# Mutating a minibinder against a bacterial DUF3010 domain-containing protein

Target sequence: MNICGIELKANQTILAVQIDGEYKDLKTKKITLEDDEKQESIRSYCNDLLVFLTQNDIEQVYIKKRAKKGNFAGGAVTFKMESLIQLNPKCTVDLVSAQAMGSFERKNSIEYPEALNKYQEQAYLTILTSK

Starting binder: MDKHAATAMSVFLASYKRSSAKLEKVRKSGLSKGEKEERKRRILKSFLSSAAVGIMMIRQNLSDPKERDRLIREILSKARKIIKLAKQ

In silico complex, binder last:
């Protein structure tokens, strides 16, 4: 099963792909929404996302859920990217609570693949949490 | 042709090639009839989702209605071929 975990930070969609239970070290690890106030930029982001999901035969996406309010709320741009990902016609998208991810991390000794960059670890953890 | 529309067709055609190969592999496998049917259903679902992506990208990025219709018809033609292959 081809699974993509996602963490949304600032204007970037951070990606980690697992195929049949193993991390797949793809060249594309981020997709950037350059300017969320320009239609052309929104379309370019969507095109890049749809190409990525299709090229890698992704069947399931998990996105780290962020708070909408408070000191740790996600930035406004991250919620625009989240909606665009949820609209994709390729695969199912589910949100994974930070609480569930934290609980999984506390209860499990996680050894991340060497090829996985540190900035991808939260994206990959969404997959591990959702097994 | 629009750069994004060309990309959409390239990505879709690659998906068509992969799905055709997967269906052939399932057909030649030693799997049970029930297992073959389930795997073909999954392959077909994945490919049809890729076709939906292709159509969406063409509609969003290509304003010429004649070119848009032509490319969408090509996608639908390939989709009918995959459906036929899955029934074998």
């Amino acid at each position: 099963m081809n699974i993509c975990g996602i963490e949304l930070k600032a204007n970037q969609t951070i990606l980690a792909v697992q195929i049949d239970g193993e991390y797949k070290d793809l060249k594309t690890k981020k997709i950037t929404l350059e300017d969320d106030e320009k239609q052309e930029s929104i379309r370019s982001y969507c095109n890049d996302l749809l190409v990525f999901l299709t090229q890698n035969d992704i069947e399931q996406v998990y996105i780290k859920k962020r708070a909408k309010k408070g000191n740790f709320a996600g930035g406004a741009v991250t919620f625009k990217m989240e909606s665009l990902i949820q609209l994709n016609p390729k695969c199912t998208v589910d949100l994974v609570s930070a609480q569930a991810m934290g609980s999984f991390e506390r209860k499990n000794s996680i050894e991340y693949p060497e090829a996985l960059n540190k900035y991808q670890e939260q994206a990959y953890l969404t997959i591990l949490t959702s097994k | 042709m629009d750069k994004h529309a060309a990309t959409a067709m390239s990505v879709f055609l690659a998906s068509y090639k992969r799905s055709s190969a997967k269906l052939e592999k399932v057909r030649k496998s030693g799997l049970s009839k029930g297992e073959k049917e389930e795997r073909k259903r999954r392959i077909l679902k994945s490919f049809l989702s890729s076709a939906a992506v292709g159509i969406m990208m063409i509609r969003q990025n290509l304003s010429d209605p004649k070119e848009r219709d032509r490319l969408i018809r090509e996608i639908l033609s390939k989709a009918r071929k995959i459906i036929k292959l899955a029934k074998q």

Every structure and effect here is a computed prediction, and no binding was measured.

## Helix 2 and its flanking helices

Problem 1. The starting binder receives H4->Y (helix 1), S49->R and M56->L (helix 2), and K84->A (helix 3). H4 hydrogen-bonds to target N47, S49 to the target K90 backbone, M56 touches target L50 and P89, and K84 has no partner. Should I worry about predicted binding?

Solution. No, it is predicted to improve, and this mutant becomes the parent, the base for further mutations. Y4 rests on target N47 and hydrogen-bonds to S44 and D48. R49 only leans on target K90, L56 retains just P89, and binder V11 loses V51. Tyrosine's longer reach may outweigh these losses, though no mutation is isolated.

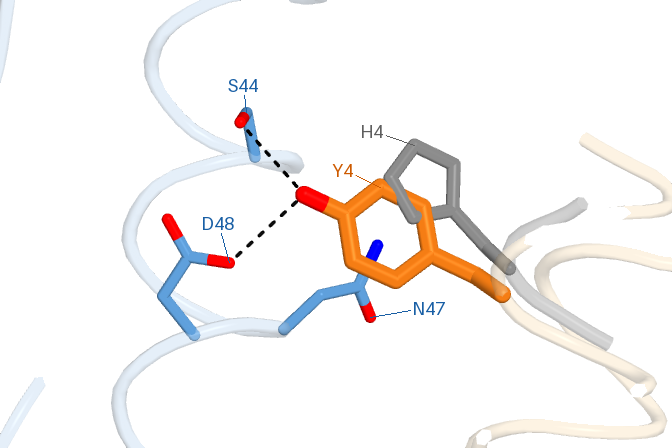
H4->Y beside target S44, N47 and D48, with the old side chain gray, the new one orange and target residues blue. In every panel, a dashed line is a polar contact in that particular model; the text follows the consensus of the predictions, so the two can differ.

Problem 2. K33->E and K45->R (helix 2) and R70->A and L71->N (helix 3) replace residues without steady target contacts. Is stronger binding predicted?

Solution. No, predicted binding roughly matches the parent's, so the parent stays. The new residues also miss the target, which probably explains the indifference.

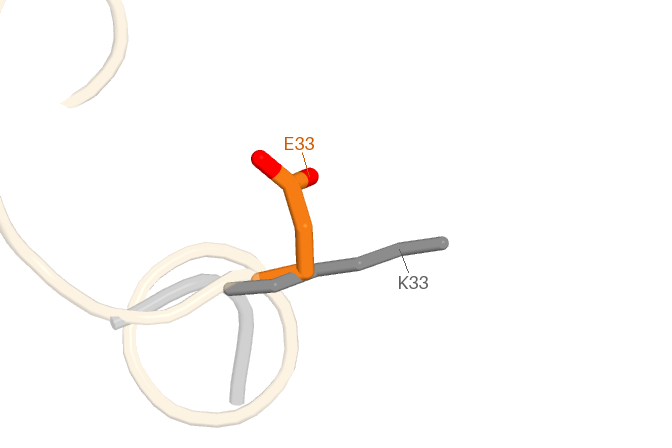
K33->E, with no target residue near enough to draw.

Problem 3. Helix 2 takes R42->Y, S46->D, Q60->H and N61->L. R42 pairs with target E59, S46 hydrogen-bonds to K90, Q60 grazes R43 and N47, and N61 hydrogen-bonds to N47. Is the predicted effect positive, negative or null?

Solution. Strongly negative, with no reliable complex modelled. Tyrosine cannot form the salt bridge and leucine's side chain cannot hydrogen-bond, so both ends of this contact strip may loosen.

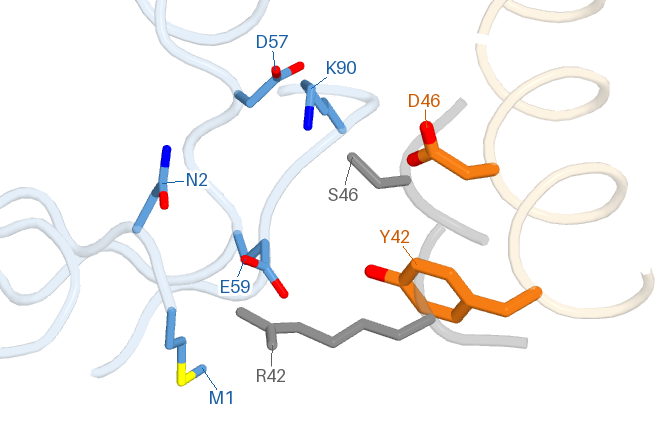
S46->D and R42->Y near target M1, N2, D57, E59 and K90.

## Helix 1 and the target's polar residues

Problem 4. Suppose V11->I and R18->M (helix 1) join R49->K and Q60->E (helix 2). V11 touches target T54 and Q55, R18 bonds to their backbone and pairs with D57, R49 touches K90, and Q60 grazes R43 and N47. What happens to predicted binding?

Solution. It weakens sharply. I11 adds target V51, K49 retains K90 and E60 grazes R43, but M18 has no partner. Binder S46 gains a hydrogen bond to target D57, while the R42 salt bridge, the S46 backbone bond and the S50 bond disappear. Losing R18's charge may unsettle this whole edge.

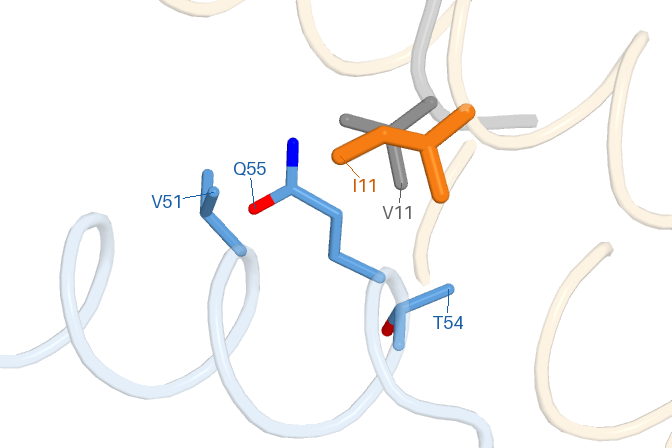
V11->I beside target V51, T54 and Q55.

Problem 5. Helix 1 takes Y4->K, T7->W, V11->I and R18->E. Y4 engages target S44, N47 and D48, T7 touches V51, V11 touches T54 and Q55, and R18 pairs with D57. Keep or drop?

Solution. Drop it: predicted binding suffers badly, and its placement is uncertain. Glutamate would repel target D57, and tryptophan may crowd V51.

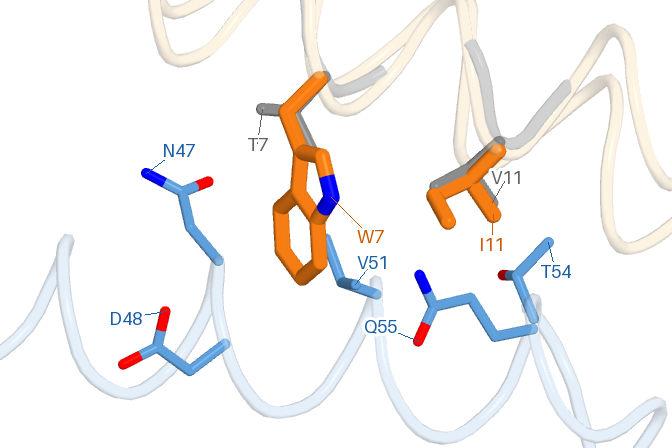
V11->I and T7->W, overlaid on the parent's pose, near target N47, D48, V51, T54 and Q55.

Problem 6. Consider Y4->H, K22->Q, S50->H and L56->A. Y4 bonds to target S44 and D48, K22 (helix 1) pairs with D57, S50 (helix 2) bonds to K90, and L56 covers P89. Might these wreck predicted binding?

Solution. Yes, it is predicted to fall steeply, leaving no trustworthy pose. The starting binder docks with H4, so that reversion is an unlikely sole cause. Lost charge at 22, added bulk at 50 and a shorter side chain at 56 may all contribute.

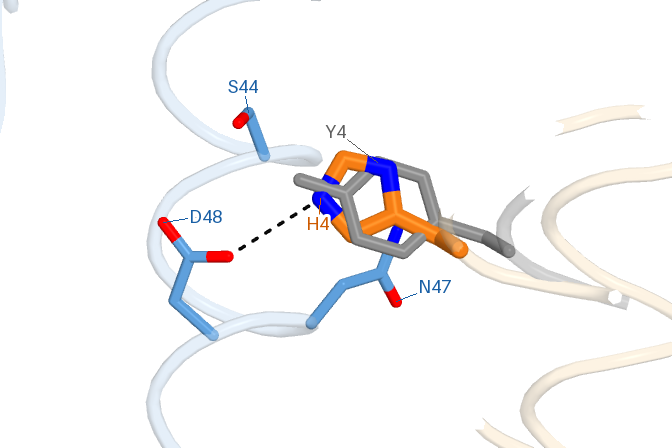
Y4->H beside target S44, N47 and D48.

Problem 7. R18->H and R42->I replace the partners of target D57 and E59. S46->W replaces a partner of target K90, and V53->L (helix 2) one of L50, P89 and K90. Does the model favor this over the parent?

Solution. No, predicted binding is much weaker, and the docking is unresolved. The salt bridges probably vanish, while larger side chains may crowd target K90.

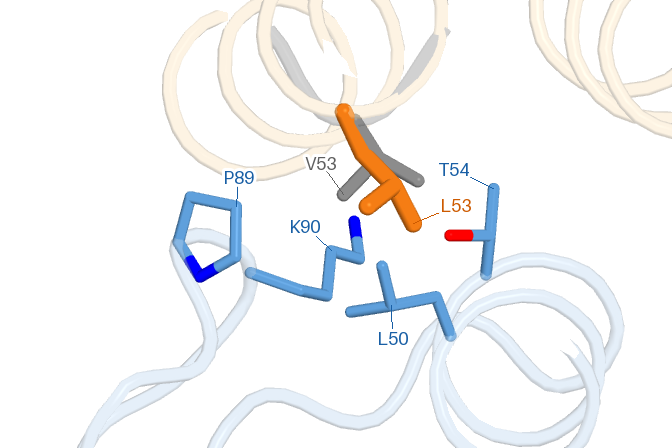
V53->L, overlaid on the parent's pose, near target L50, T54, P89 and K90.

Problem 8. Y4->H, R18->L, S46->K and N61->S alter residues hydrogen-bonded to the target: respectively to S44 and D48, the T54 and Q55 backbone, K90, and N47. Is the predicted effect positive, negative or null?

Solution. Very negative, without a dependable arrangement. Leucine offers target D57 no charge, and binder K46 may repel target K90.

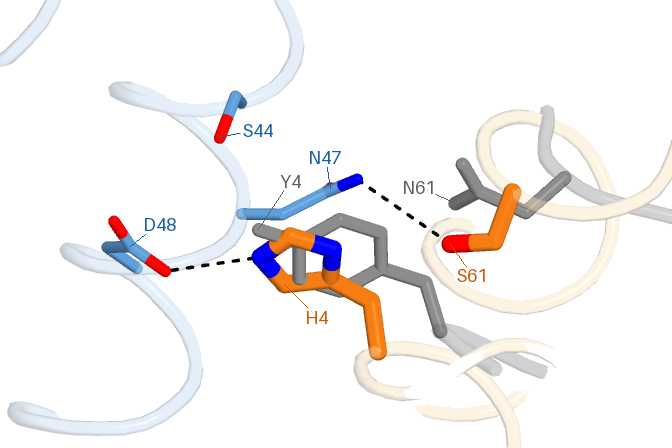
Y4->H and N61->S near target S44, N47 and D48.

Problem 9. Suppose Y4->R, R18->K, R42->N and L56->R are introduced where the parent meets target D48, D57, E59 and P89, respectively. What would predicted binding do?

Solution. It would probably weaken greatly, and no convincing complex emerges. Lysine preserves the charge at 18, but asparagine removes it at 42, and arginine may suit nonpolar target P89 less well than leucine at 56.

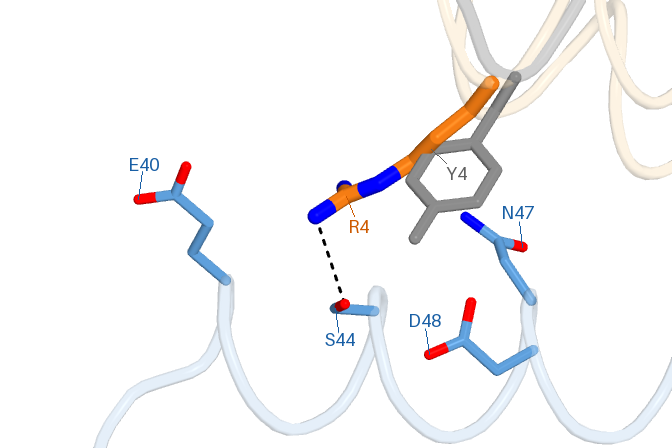
Y4->R near target E40, S44, N47 and D48.

## Around target V51, P89 and K90

Problem 10. T7->K, S15->A and S20->A (helix 1) accompany A52->R (helix 2). T7 touches target V51, S15 grazes D57, and S20 and A52 have no steady partners. Keep or drop?

Solution. Keep it: predicted binding improves, making this the new parent. K7 retains target V51, R52 reaches P89, and binder Y4 now also rests against D48. Neither alanine makes steady contact. Arginine's long hydrocarbon stem may extend the interface, and alanines may stabilize the helix, but the credit cannot be divided.

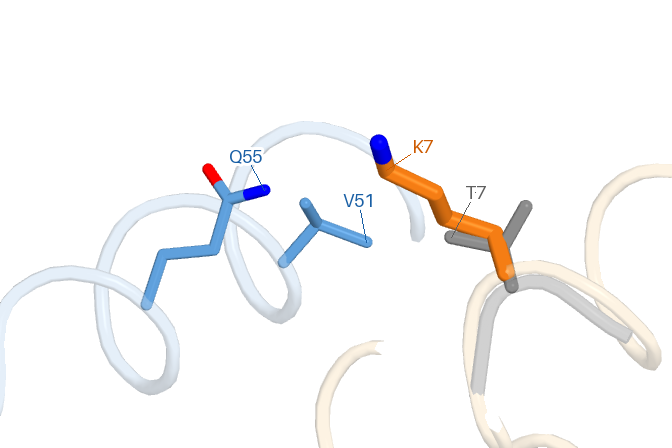
T7->K beside target V51 and Q55.

Problem 11. Take Y4->F, R49->M, S50->Y and V53->I. Y4 bonds to target S44 and D48, while the other three meet K90, with V53 also against L50 and P89. Is predicted binding at risk?

Solution. Yes, the model predicts a large loss and cannot place the binder reliably. Phenylalanine lacks the hydrogen-bonding hydroxyl, and tyrosine may be too large for serine's place.

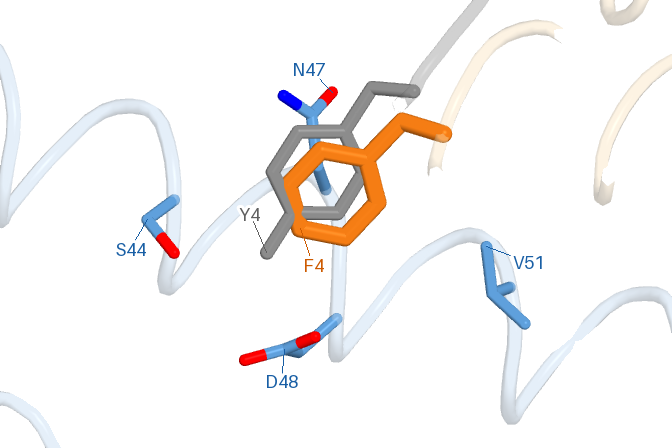
Y4->F near target S44, N47, D48 and V51.

Problem 12. V11->H, R42->Y, S50->G and N61->Y replace residues facing target T54 and Q55, E59, K90, and N47, respectively. Does predicted binding strengthen?

Solution. No, it weakens drastically, with the pose in doubt. The target E59 salt bridge cannot survive, and glycine both removes a hydroxyl and may loosen helix 2.

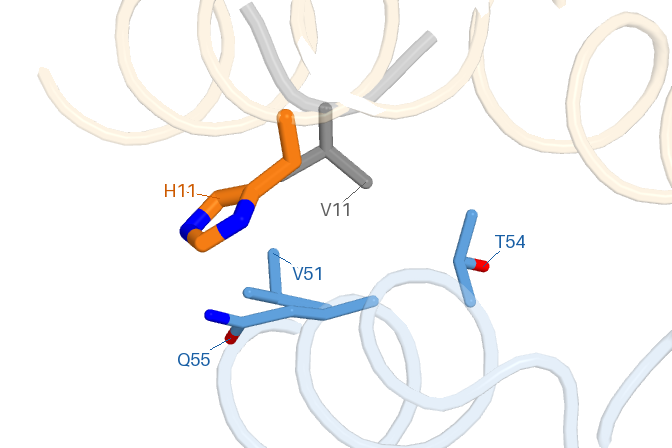
V11->H beside target V51, T54 and Q55.

Problem 13. Y4->P, R18->Q, R49->E and L56->M change partners of target D48, D57, K90 and P89, respectively. Which way does predicted affinity move?

Solution. Far downward, and no pose is credible. Proline cannot reproduce tyrosine's hydrogen bonds, and glutamine is uncharged. Methionine, present at 56 in the starting binder, is a less likely culprit.

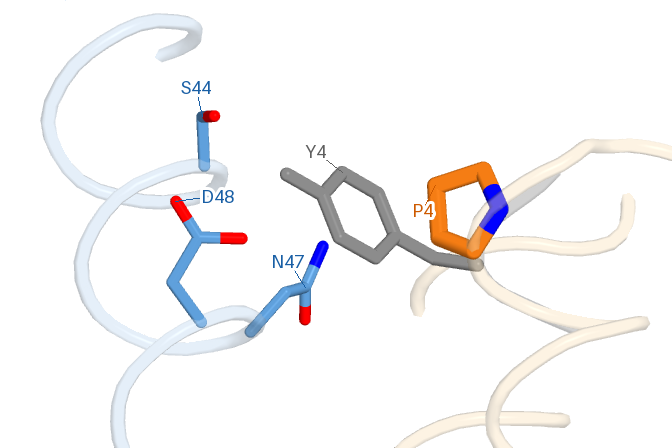
Y4->P beside target S44, N47 and D48.

## The charged edge and nonpolar center

Problem 14. Suppose R18->Q, R42->V, M57->E and Q60->R are combined. The parent's arginines pair with target D57 and E59, M57 (helix 2) lies against N47, L50 and V51, and Q60 grazes N47. What is expected of binding?

Solution. A major predicted loss, with no settled placement. Besides removing salt bridges, the mutant probably pushes a charge against nonpolar target L50 and V51.

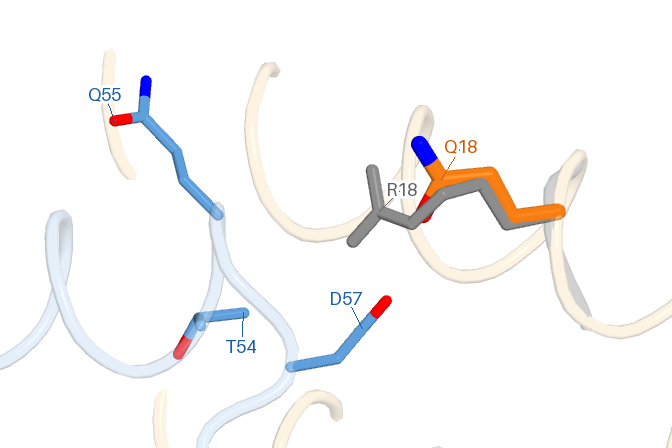
R18->Q, overlaid on the parent's pose, near target T54, Q55 and D57.

Problem 15. K7->F and R18->Y replace partners of target V51 and D57, while S46->D and S50->Q replace the serines bonded to K90. Keep or drop?

Solution. Drop it: predicted binding is far poorer and the geometry uncertain. Aspartate could attract target K90, but any benefit seems outweighed, perhaps by losing R18 or the compact serines.

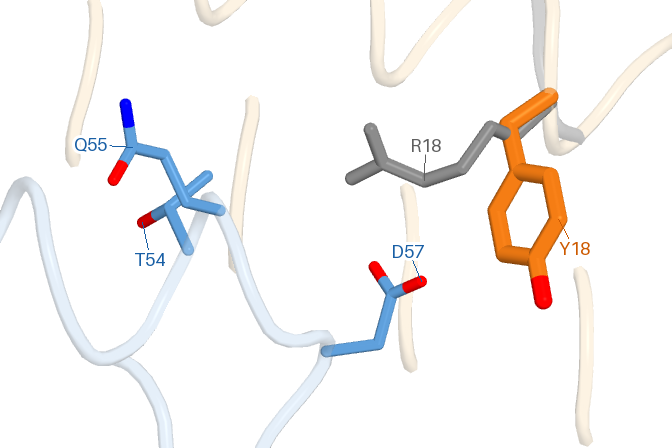
R18->Y, overlaid on the parent's pose, near target T54, Q55 and D57.

Problem 16. R18->T and K22->Y replace the residues paired with target D57. R52->N alters a contact with target P89, and Q60->Y a faint one with N47. Should I fear for predicted binding?

Solution. Yes, it drops heavily, and the model finds no dependable fit. Target D57 loses its positive partners, a plausible cause.

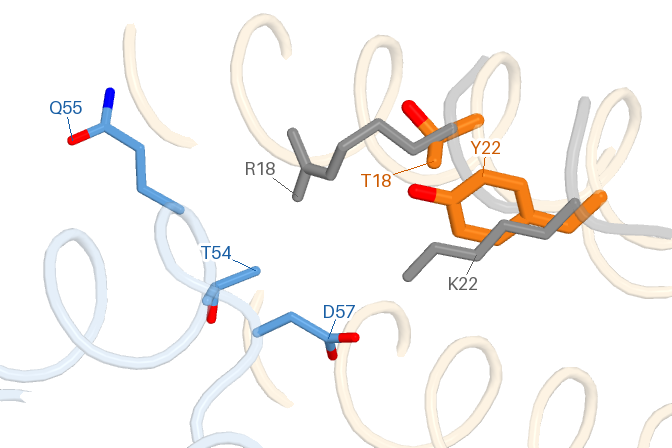
R18->T and K22->Y near target T54, Q55 and D57.

Problem 17. Y4->E replaces the ring beside target D48. V53->G, L56->I and M57->A alter the binder's cover over target L50, V51 and P89. Is tighter binding predicted?

Solution. No, much weaker binding is predicted, with no secure pose. Glycine and alanine probably hollow out the nonpolar center, while glutamate may repel target D48.

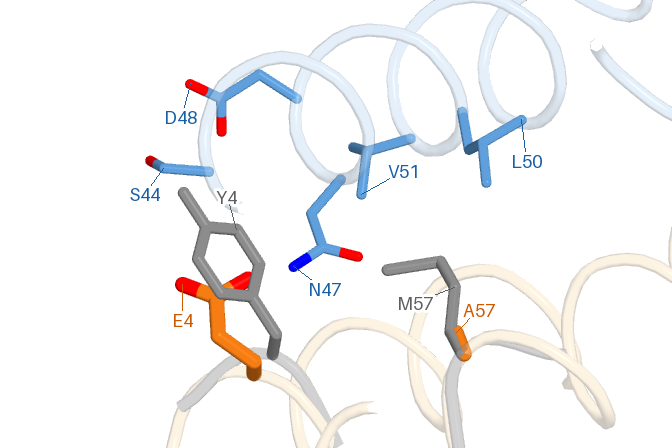
Y4->E and M57->A, overlaid on the parent's pose, near target S44, N47, D48, L50 and V51.

Problem 18. Consider R18->Q, R52->Q, M57->F and N61->D. R18 pairs with target D57, R52 touches P89, M57 covers N47, L50 and V51, and N61 bonds to N47. Is the predicted effect positive, negative or null?

Solution. Strongly negative. F57 keeps methionine's contacts, but Q18 and D61 have no steady partners, and Q52 only skims target P89. Binder Y4 packs less extensively, and V53 loses target P89. New hydrogen bonds from binder S46 and Q60 to target D57 and N47 apparently fail to compensate.

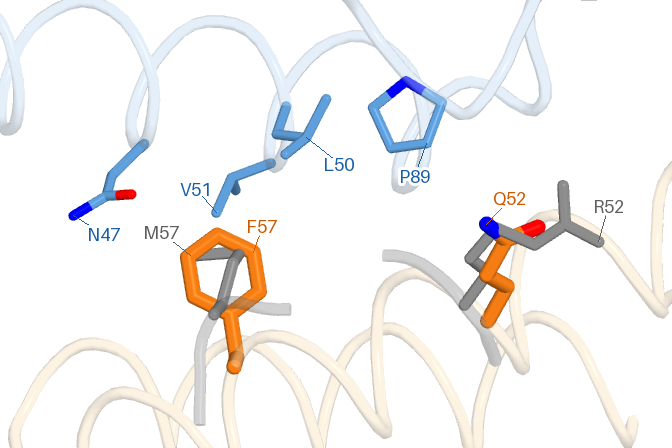
M57->F and R52->Q near target N47, L50, V51 and P89.

## What this target wants

The best design is mutant 10, which also carries the mutations of mutant 1. It has a confidently modelled interface and is predicted to bind better than the start.

Final binder: MDKYAAKAMSVFLAAYKRSAAKLEKVRKSGLSKGEKEERKRRILKSFLRSARVGILMIRQNLSDPKERDRLIREILSKARKIIALAKQ

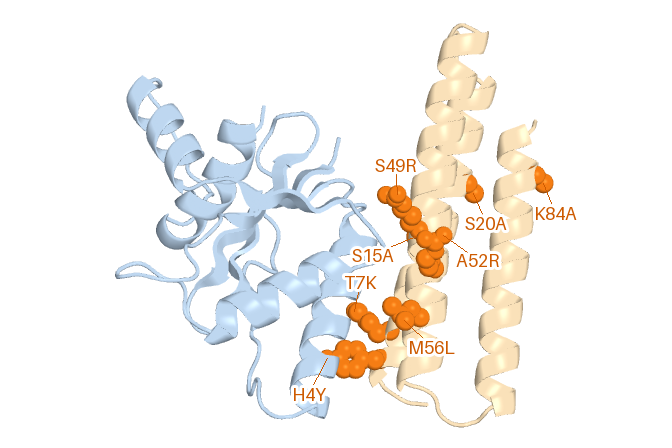
The final complex, with the target pale blue, the binder pale orange and side chains changed from the start as orange spheres.

Every mutant combines several mutations, so individual preferences are inferences. The predictions favor a nonpolar center, with binder V53, L56 and M57 covering target L50, V51 and P89, and V11 against T54 and Q55. Long side chains suit the rim, where binder K7, R49 and R52 lie along target V51, K90 and P89.

They also favor specific polar partners: binder R18 and K22 for target D57, R42 for E59, the small hydroxyls of S46 and S50 for K90, N61 for N47, and tyrosine at 4 for S44 and D48. They argue against removing those positive charges, enlarging the serines, or shrinking or charging the nonpolar center.